Q: What surface does this 80-residue minibinder cover? Its target is an Appr-1-p processing domain protein from Flavobacteriaceae.

Target: MDHIKIFDKSHDITERTIDLIVAPVNKRLETSGSHKPLDYVIYNHRYALRKLHEVVPNKDKVAYGDVYLIPEEHGAQSSLMYAVLSEACSTDTKALKHFYQTSLSAAAAEGYQSIRFPSLSTGVFKYPMDQVVAAGLEEAITFTKFREIQFYCYNDVYFQKFNTQLQKLKAWRK

Starting binder: SEEDREAAEFLIDKIESFLRELSDAFEKLVAMIRANPGAIEEILEQFLEGLRNLFDEYEYGFRNLLRAVRRRRAARRRRQ

The two are predicted to dock like this:
Amino acid sequence: MDHIKIFDKSHDITERTIDLIVAPVNKRLETSGSHKPLDYVIYNHRYALRKLHEVVPNKDKVAYGDVYLIPEEHGAQSSLMYAVLSEACSTDTKALKHFYQTSLSAAAAEGYQSIRFPSLSTGVFKYPMDQVVAAGLEEAITFTKFREIQFYCYNDVYFQKFNTQLQKLKAWRK
Amino acid sequence: SEEDREAAEFLIDKIESFLRELSDAFEKLVAMIRANPGAIEEILEQFLEGLRNLFDEYEYGFRNLLRAVRRRRAARRRRQ
Repeated sequence: MDHIKIFDKSHDITERTIDLIVAPVNKRLETSGSHKPLDYVIYNHRYALRKLHEVVPNKDKVAYGDVYLIPEEHGAQSSLMYAVLSEACSTDTKALKHFYQTSLSAAAAEGYQSIRFPSLSTGVFKYPMDQVVAAGLEEAITFTKFREIQFYCYNDVYFQKFNTQLQKLKAWRK
Repeated sequence: SEEDREAAEFLIDKIESFLRELSDAFEKLVAMIRANPGAIEEILEQFLEGLRNLFDEYEYGFRNLLRAVRRRRAARRRRQ
């Protein structure tokens, strides 16, 4: 589990220390509103989002768990992987695990050695933090070919829950 | 500048998203209370926890916006 890294709120998700950043979207291929990191929206995300809409001509076939990789073409920024997650399903653990699994599987298939996940929105009556943490780490521990899988946390509660759960998973393997 | 206008548009969009999520949160609170009045204590506890998390999410996002604006201004000064 040395490939799994957890980052507290002092870290900017757009830090240029990674090859691929996952950007959650809804079925209309729009970004989730509550924690869009502006850096990747202003510079890489705006271009990548426009590109995404060009290459997905029929949104009627978009399904939860689908992923769309938009490689960074200029070599200066992280690439973006758009991953479709339901905003309406606040208790569906399968949707959360599927989101992480398809993102990690697609990134590995494309030869990426590192990947960064944002904190998923857990605002009012949305996904519980414990379910997000469990889904993310349970999938991440099975993808051992990555040099690094990063989880960025928007607050100290999320950070503590990720660390506590990671410690539990490490203890199970002992 | 075009960069300043882009940053302002993203800031305005983030503010509008925050206000929309606040409105949605109160609407959901009312709906949940009406659907199960016997669970009002649990519903309010979940609402207060969720509201705190929503605030933290947007604070993190606004802080990242501030960092991005500072980086772009520093890069512009180096070109000049």

A: Two binder helices lie across a surface made mostly of loops. It includes the target's hydrophobic Val124 and Phe125, a more polar area around Ser121, Tyr154 and Asn155, and the charged Asp12, Arg46 and Lys126. All structures and outcomes here are computed from models of the interface, not measured.

Q: With that binder as the baseline, what does E57T do?

A: The binder's Glu57, on the second helix, hydrogen-bonds to the target's Ser121, Tyr154 and Thr122 backbone. The variant ranks worse and is set aside. Threonine rests against target Pro37 and Tyr154 but makes none of those bonds, probably because it is too short to take over glutamate's role.

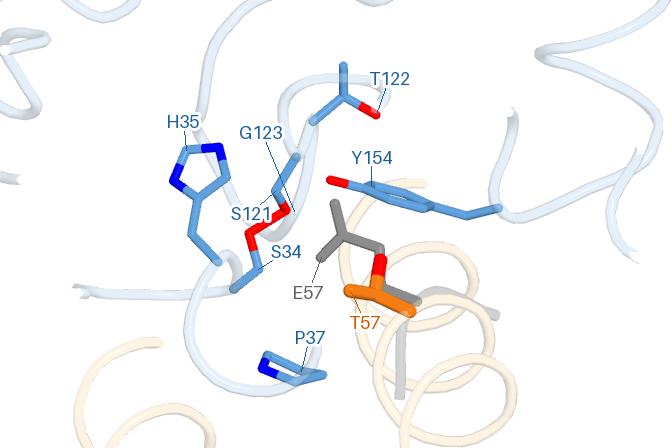
E57T near target Pro37, Ser121, Thr122 and Tyr154, with the old side chain gray, the new one orange and target residues blue. Here and below, any dashes link polar atoms that lie close in one sampled model; some don't hold up in repeat predictions, and the text doesn't count them.

Q: What about K14L/L51N?

A: The binder's Lys14, on the first helix, grazes target Lys36, while Leu51, on the second, leans on target Val124. This variant ranks far worse. The prediction cannot place it reliably, so there are no new contacts to read. A polar asparagine may suit the hydrophobic valine poorly, but either change could be responsible.

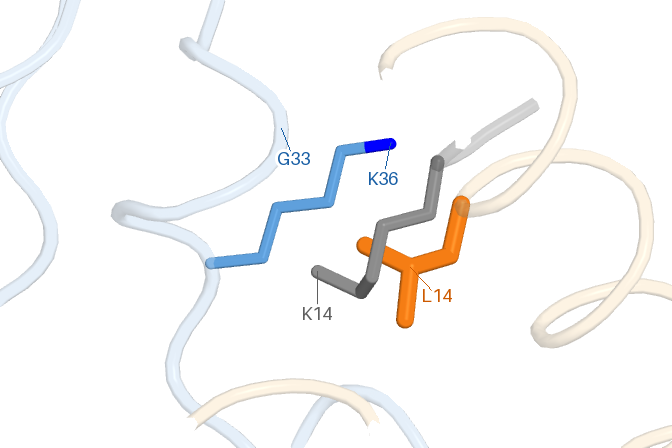
K14L beside target Gly33 and Lys36.

Q: How does R71H fare?

A: Arg71, late in the binder's second helix, forms a salt bridge with target Asp12 and a hydrogen bond with target Thr14. The ranking hardly moves, so the baseline stays. Histidine has no lasting contact, which suggests that the arginine's bonds are dispensable or offset by gains elsewhere, such as binder Leu65 meeting target Tyr40.

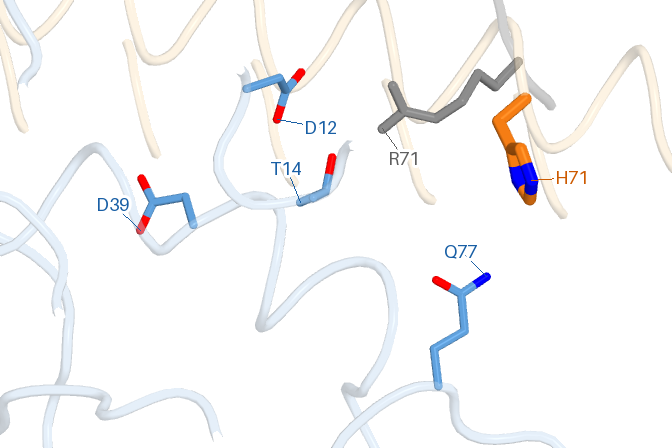
R71H with target Asp12 and Thr14.

Q: And D56E/A68N?

A: On the second helix, Asp56 lies against target Tyr154 and hydrogen-bonds to target Asn155, while Ala68 has no consistent partner. The variant ranks about level and is not kept. Glu56 retains the bond, and Asn68 bonds to target Asp12 and Thr14. Losses elsewhere, including binder Glu6's salt bridge to target Arg46, may cancel that gain.

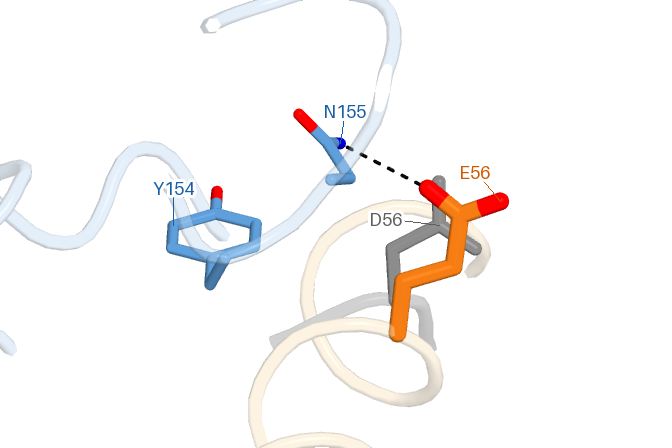
D56E next to target Tyr154 and Asn155.

Q: What happens with D24E/N64L?

A: Asp24, on the first helix, makes no regular contact, and Asn64, on the second, touches target Asp12. This pair ranks better and becomes the baseline. Glu24 still has no partner, whereas Leu64 reaches target Tyr40 as well as Asp12. Added hydrophobic contact is a plausible reason, although neither change is tested alone.

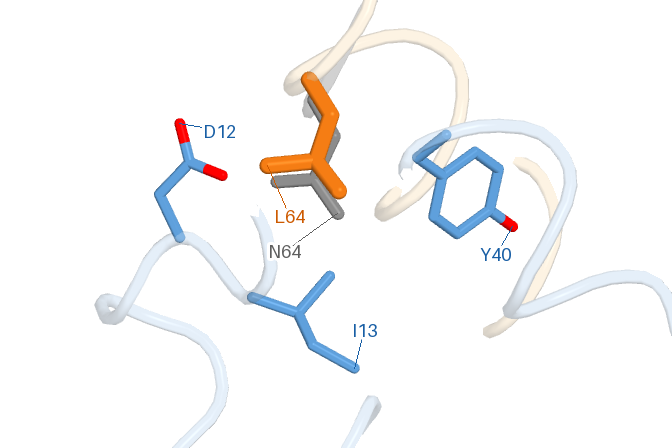
N64L among target Asp12, Ile13 and Tyr40.

Q: What does K14Y do?

A: In this baseline, the binder's Lys14 lies against target Asp39 and Tyr40, forming a salt bridge with the aspartate. Tyrosine ranks better and is carried forward. The binder shifts, and Tyr14 fits against target Gly33, Lys36 and Pro37, hydrogen-bonding to the Gly33 backbone. Binder Phe10 also moves onto that lysine and proline. A broad ring with a polar tip probably suits this patch, covering nonpolar atoms while bonding to exposed backbone.

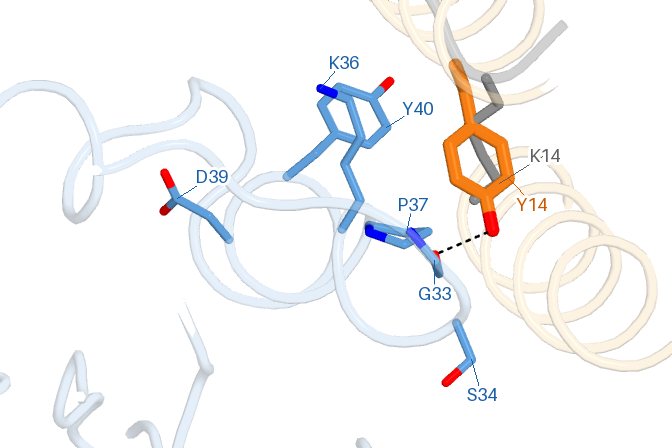
K14Y with target Gly33, Lys36, Pro37, Asp39 and Tyr40.

Q: How about Y60H/L64R?

A: Tyr60, on the binder's second helix, rests on target Lys9 and Tyr154 and hydrogen-bonds to the target backbone at His11 and Ile13. Binder Leu64 now touches target Asp12 and Ile13. The result ranks far worse. His60 keeps the packing but loses the backbone bonds, and Arg64 meets target Ile13 and Val41. The missing bonds, a charge among hydrophobic side chains, or both could explain the drop.

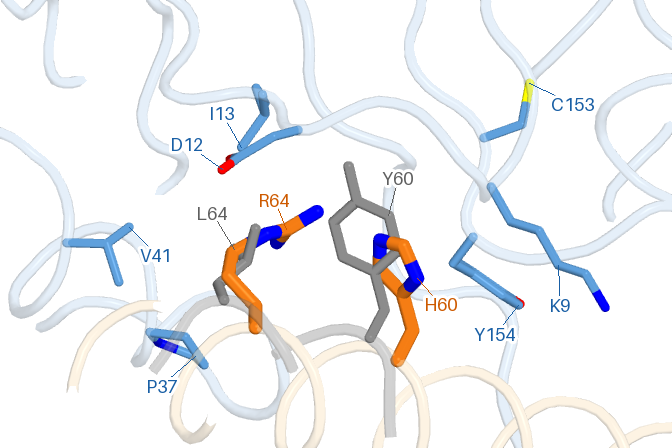
Y60H/L64R amid target Lys9, Asp12, Ile13, Val41 and Tyr154.

Q: What comes of A7V/Y14M?

A: Ala7, early in the first helix, only brushes target Tyr40, and binder Tyr14 engages target Gly33, Lys36 and Pro37. Together the changes rank worse. Val7 makes fuller contact with the tyrosine, while Met14 keeps the lysine and proline but loses the glycine and its backbone bond. That loss seems the likelier cause, though valine may contribute.

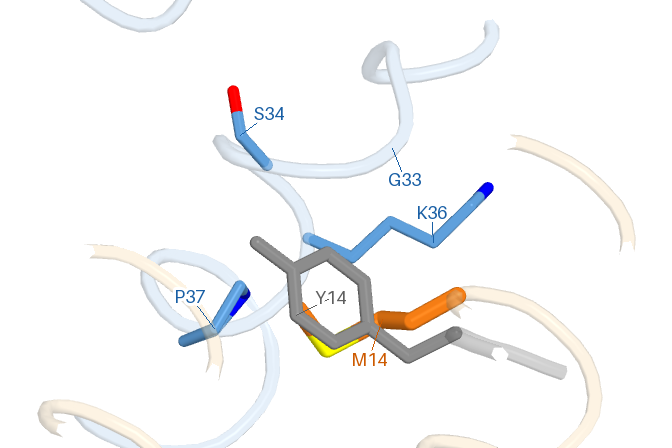
Y14M beside target Gly33, Ser34, Lys36 and Pro37.

Q: And N53Q/Y60L?

A: Asn53, on the second helix, touches target Met129 and hydrogen-bonds to target Asn155. Binder Tyr60 spans target Lys9, Tyr154 and the His11 and Ile13 backbone. This variant ranks far worse than the baseline. Gln53 moves its bond to target Thr122, and Leu60 retains only target Tyr154. Losing the backbone bonds again accompanies a large drop, which suggests they matter, but the second change clouds that inference.

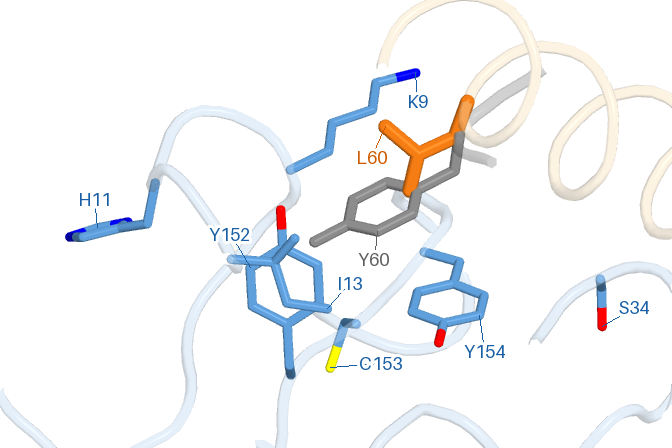
Y60L with target Lys9, His11, Ile13 and Tyr154.

Q: What does N53E do alone?

A: It replaces the same binder asparagine, which contacts target Met129 and Asn155. The rank is essentially unchanged, and the baseline stands. Glu53 preserves both contacts and adds a hydrogen bond to target Tyr154, while binder Leu29 loses target Phe125. The position appears to tolerate a longer, charged side chain without profiting from it.

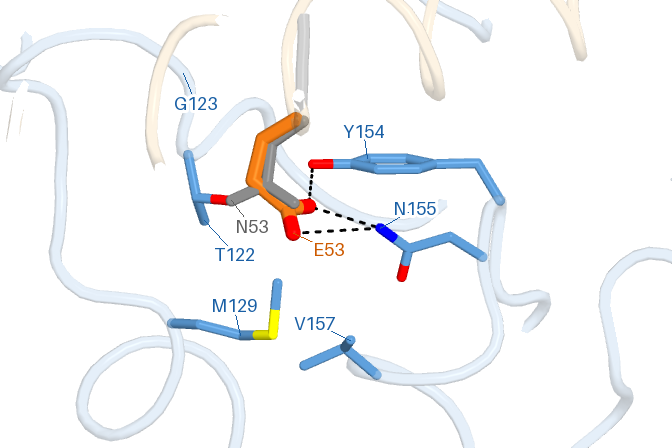
N53E near target Met129, Tyr154 and Asn155.

Q: Where does E3R/I43V land?

A: The binder's Glu3, on the first helix, skims target Tyr40, and Ile43, on the second, skims target Phe125. The variant ranks alongside the baseline and is not adopted. Both new residues remain marginal, with Arg3 also brushing target Asn44. They are probably too peripheral for a charge reversal or a small trim to matter.

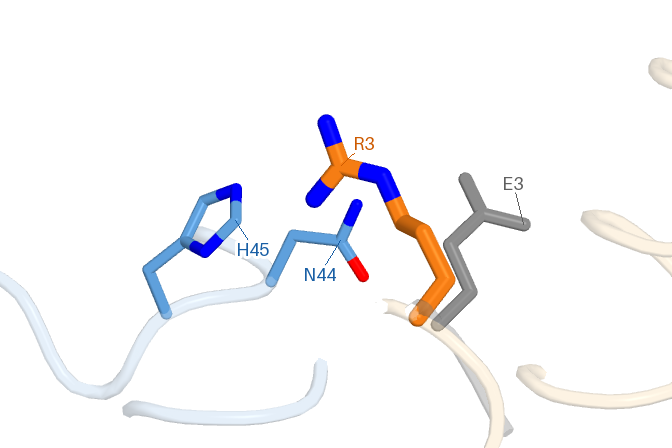
E3R with target Asn44 and His45.

Q: What about I43F/L64K?

A: Binder Ile43 has that faint contact with target Phe125, and binder Leu64 sits against target Asp12 and Ile13. These changes rank far worse. Phe43 remains marginal, and Lys64 keeps the aspartate, without a salt bridge, while losing the isoleucine. Both variants with a positive charge at position 64 fare badly, hinting at a nonpolar preference despite the nearby acid, but each carries another change.

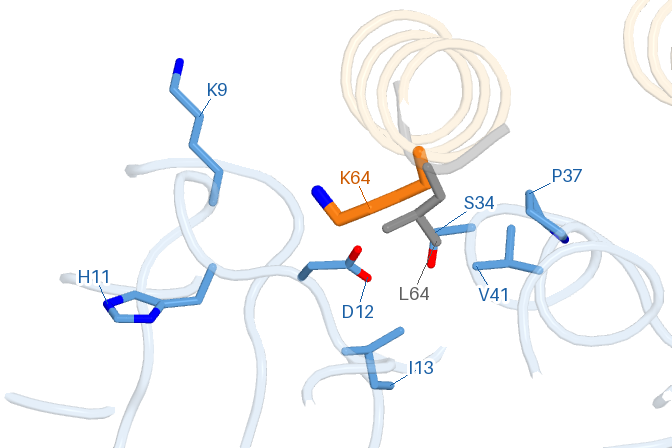
L64K among target Lys9, Asp12, Ile13 and Val41.

Q: How does E57K compare?

A: In the current baseline, binder Glu57 hydrogen-bonds to target Ser121 and lies against target Tyr154. Lysine ranks far worse. It touches target Ser34 and Tyr154 but loses the serine bond, and binder Tyr14 and Tyr58 lose their bonds to target Gly33. Taken with E57T, this suggests the site favors a long, negatively charged hydrogen-bond acceptor.

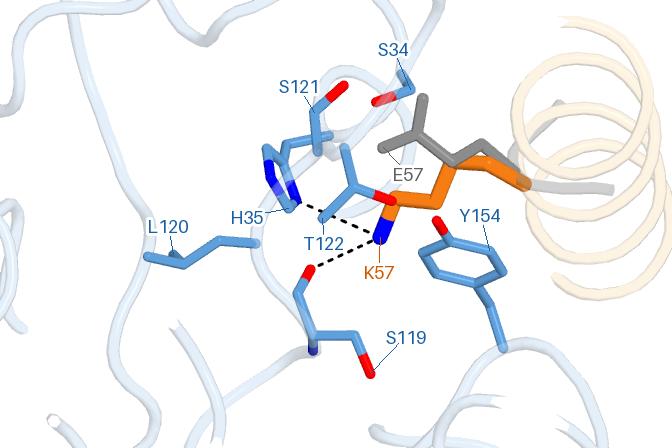
E57K near target Ser34, Ser121 and Tyr154.

Q: What happens with L51E?

A: The binder's Leu51 now makes only glancing contact with target Val124. The variant ranks worse. Glutamate touches the valine just as lightly, so the contacts do not explain the result. A charge may be costly beside this hydrophobic patch, or it may disturb the binder's own packing.

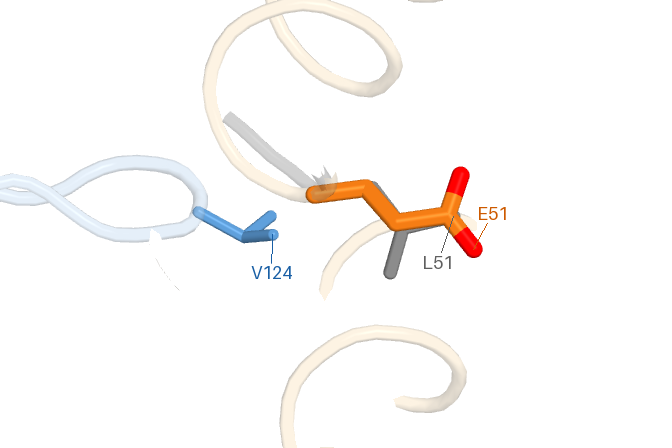
L51E beside target Val124.

Q: And D13Q?

A: Asp13, on the binder's first helix, forms salt bridges with target Lys36 and Arg46. The ranking holds steady, and aspartate stays. Glutamine gives up the bridges but hydrogen-bonds to the arginine. That may be enough, since surface salt bridges compete with water and often contribute little.

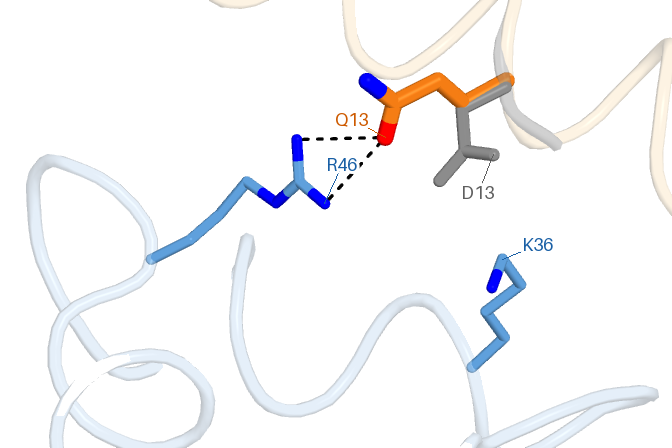
D13Q with target Lys36 and Arg46.

Q: What does L29F do?

A: Leu29, on the first helix, is among the binder side chains surrounding target Phe125. Phenylalanine ranks about the same and is not retained. It meets the same ring and reaches nothing new, so the extra bulk apparently adds little.

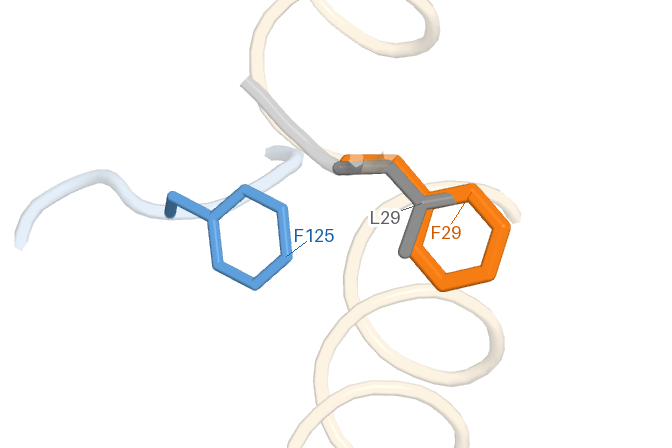
L29F next to target Phe125.

Q: How about L54V?

A: Leu54, on the second helix, lightly touches target Gly123 in this baseline. There is no real difference in rank, so leucine remains. Valine sits more fully against the glycine, and either hydrophobic side chain seems adequate here.

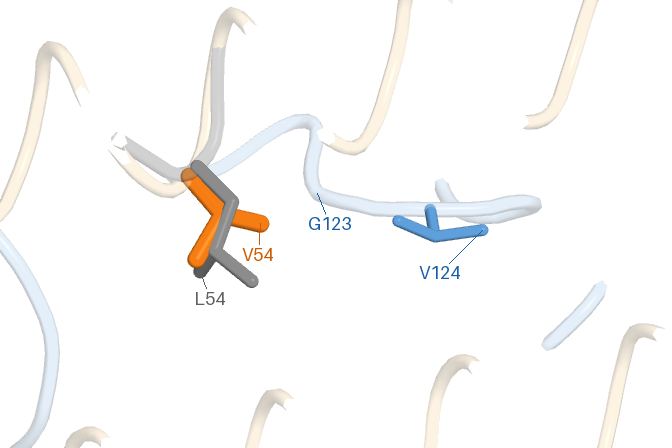
L54V near target Gly123 and Val124.

Q: What comes of K28T/L51V?

A: Lys28, on the binder's first helix, lies along target Phe125, and binder Leu51 grazes target Val124. The variant ranks roughly even and is left aside. Thr28 and Val51 reproduce those contacts. Valine keeps position 51 nonpolar, which may be why this variant holds up where those with asparagine or glutamate do not.

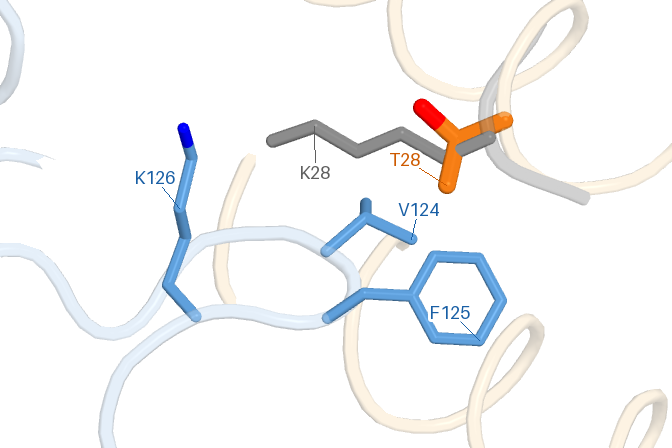
K28T with target Val124, Phe125 and Lys126.

Q: Which design is best overall?

A: The baseline carrying K14Y/D24E/N64L ranks far better than the start, and its interface is predicted with confidence.

Final binder: SEEDREAAEFLIDYIESFLRELSEAFEKLVAMIRANPGAIEEILEQFLEGLRNLFDEYEYGFRLLLRAVRRRRAARRRRQ

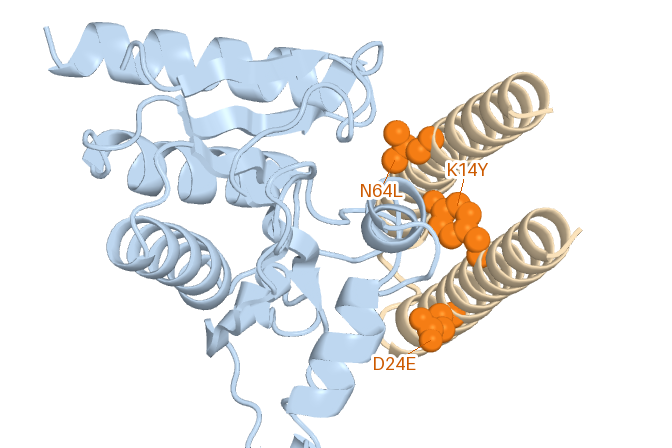
The whole final complex, with the target pale blue, the binder pale orange and the side chains changed by K14Y/D24E/N64L as orange spheres.

Q: What does this target want from a binder?

A: The predictions most clearly favor tyrosine at binder position 14, against target Gly33, Lys36 and Pro37, and glutamate at 57, bonding to target Ser121. On the evidence of paired changes, they also favor tyrosine at 60, reaching the target backbone at His11 and Ile13, and leucine at 64, beside target Asp12 and Ile13.

The target's Val124 and Phe125 are covered by a largely hydrophobic group that includes binder Ala25, Leu29, Met32 and Phe47. Nonpolar swaps at binder positions 29, 51 and 54 are tolerated without gain, and new hydrogen bonds from 53 or 68 bring no net improvement.

The predictions argue against shortening binder Glu57 or reversing its charge, and against a charge at 51. Less certainly, they disfavor a neutral polar residue at 51, a positive charge at 64, and giving up the tyrosines at 14 and 60 that bond to the target's backbone.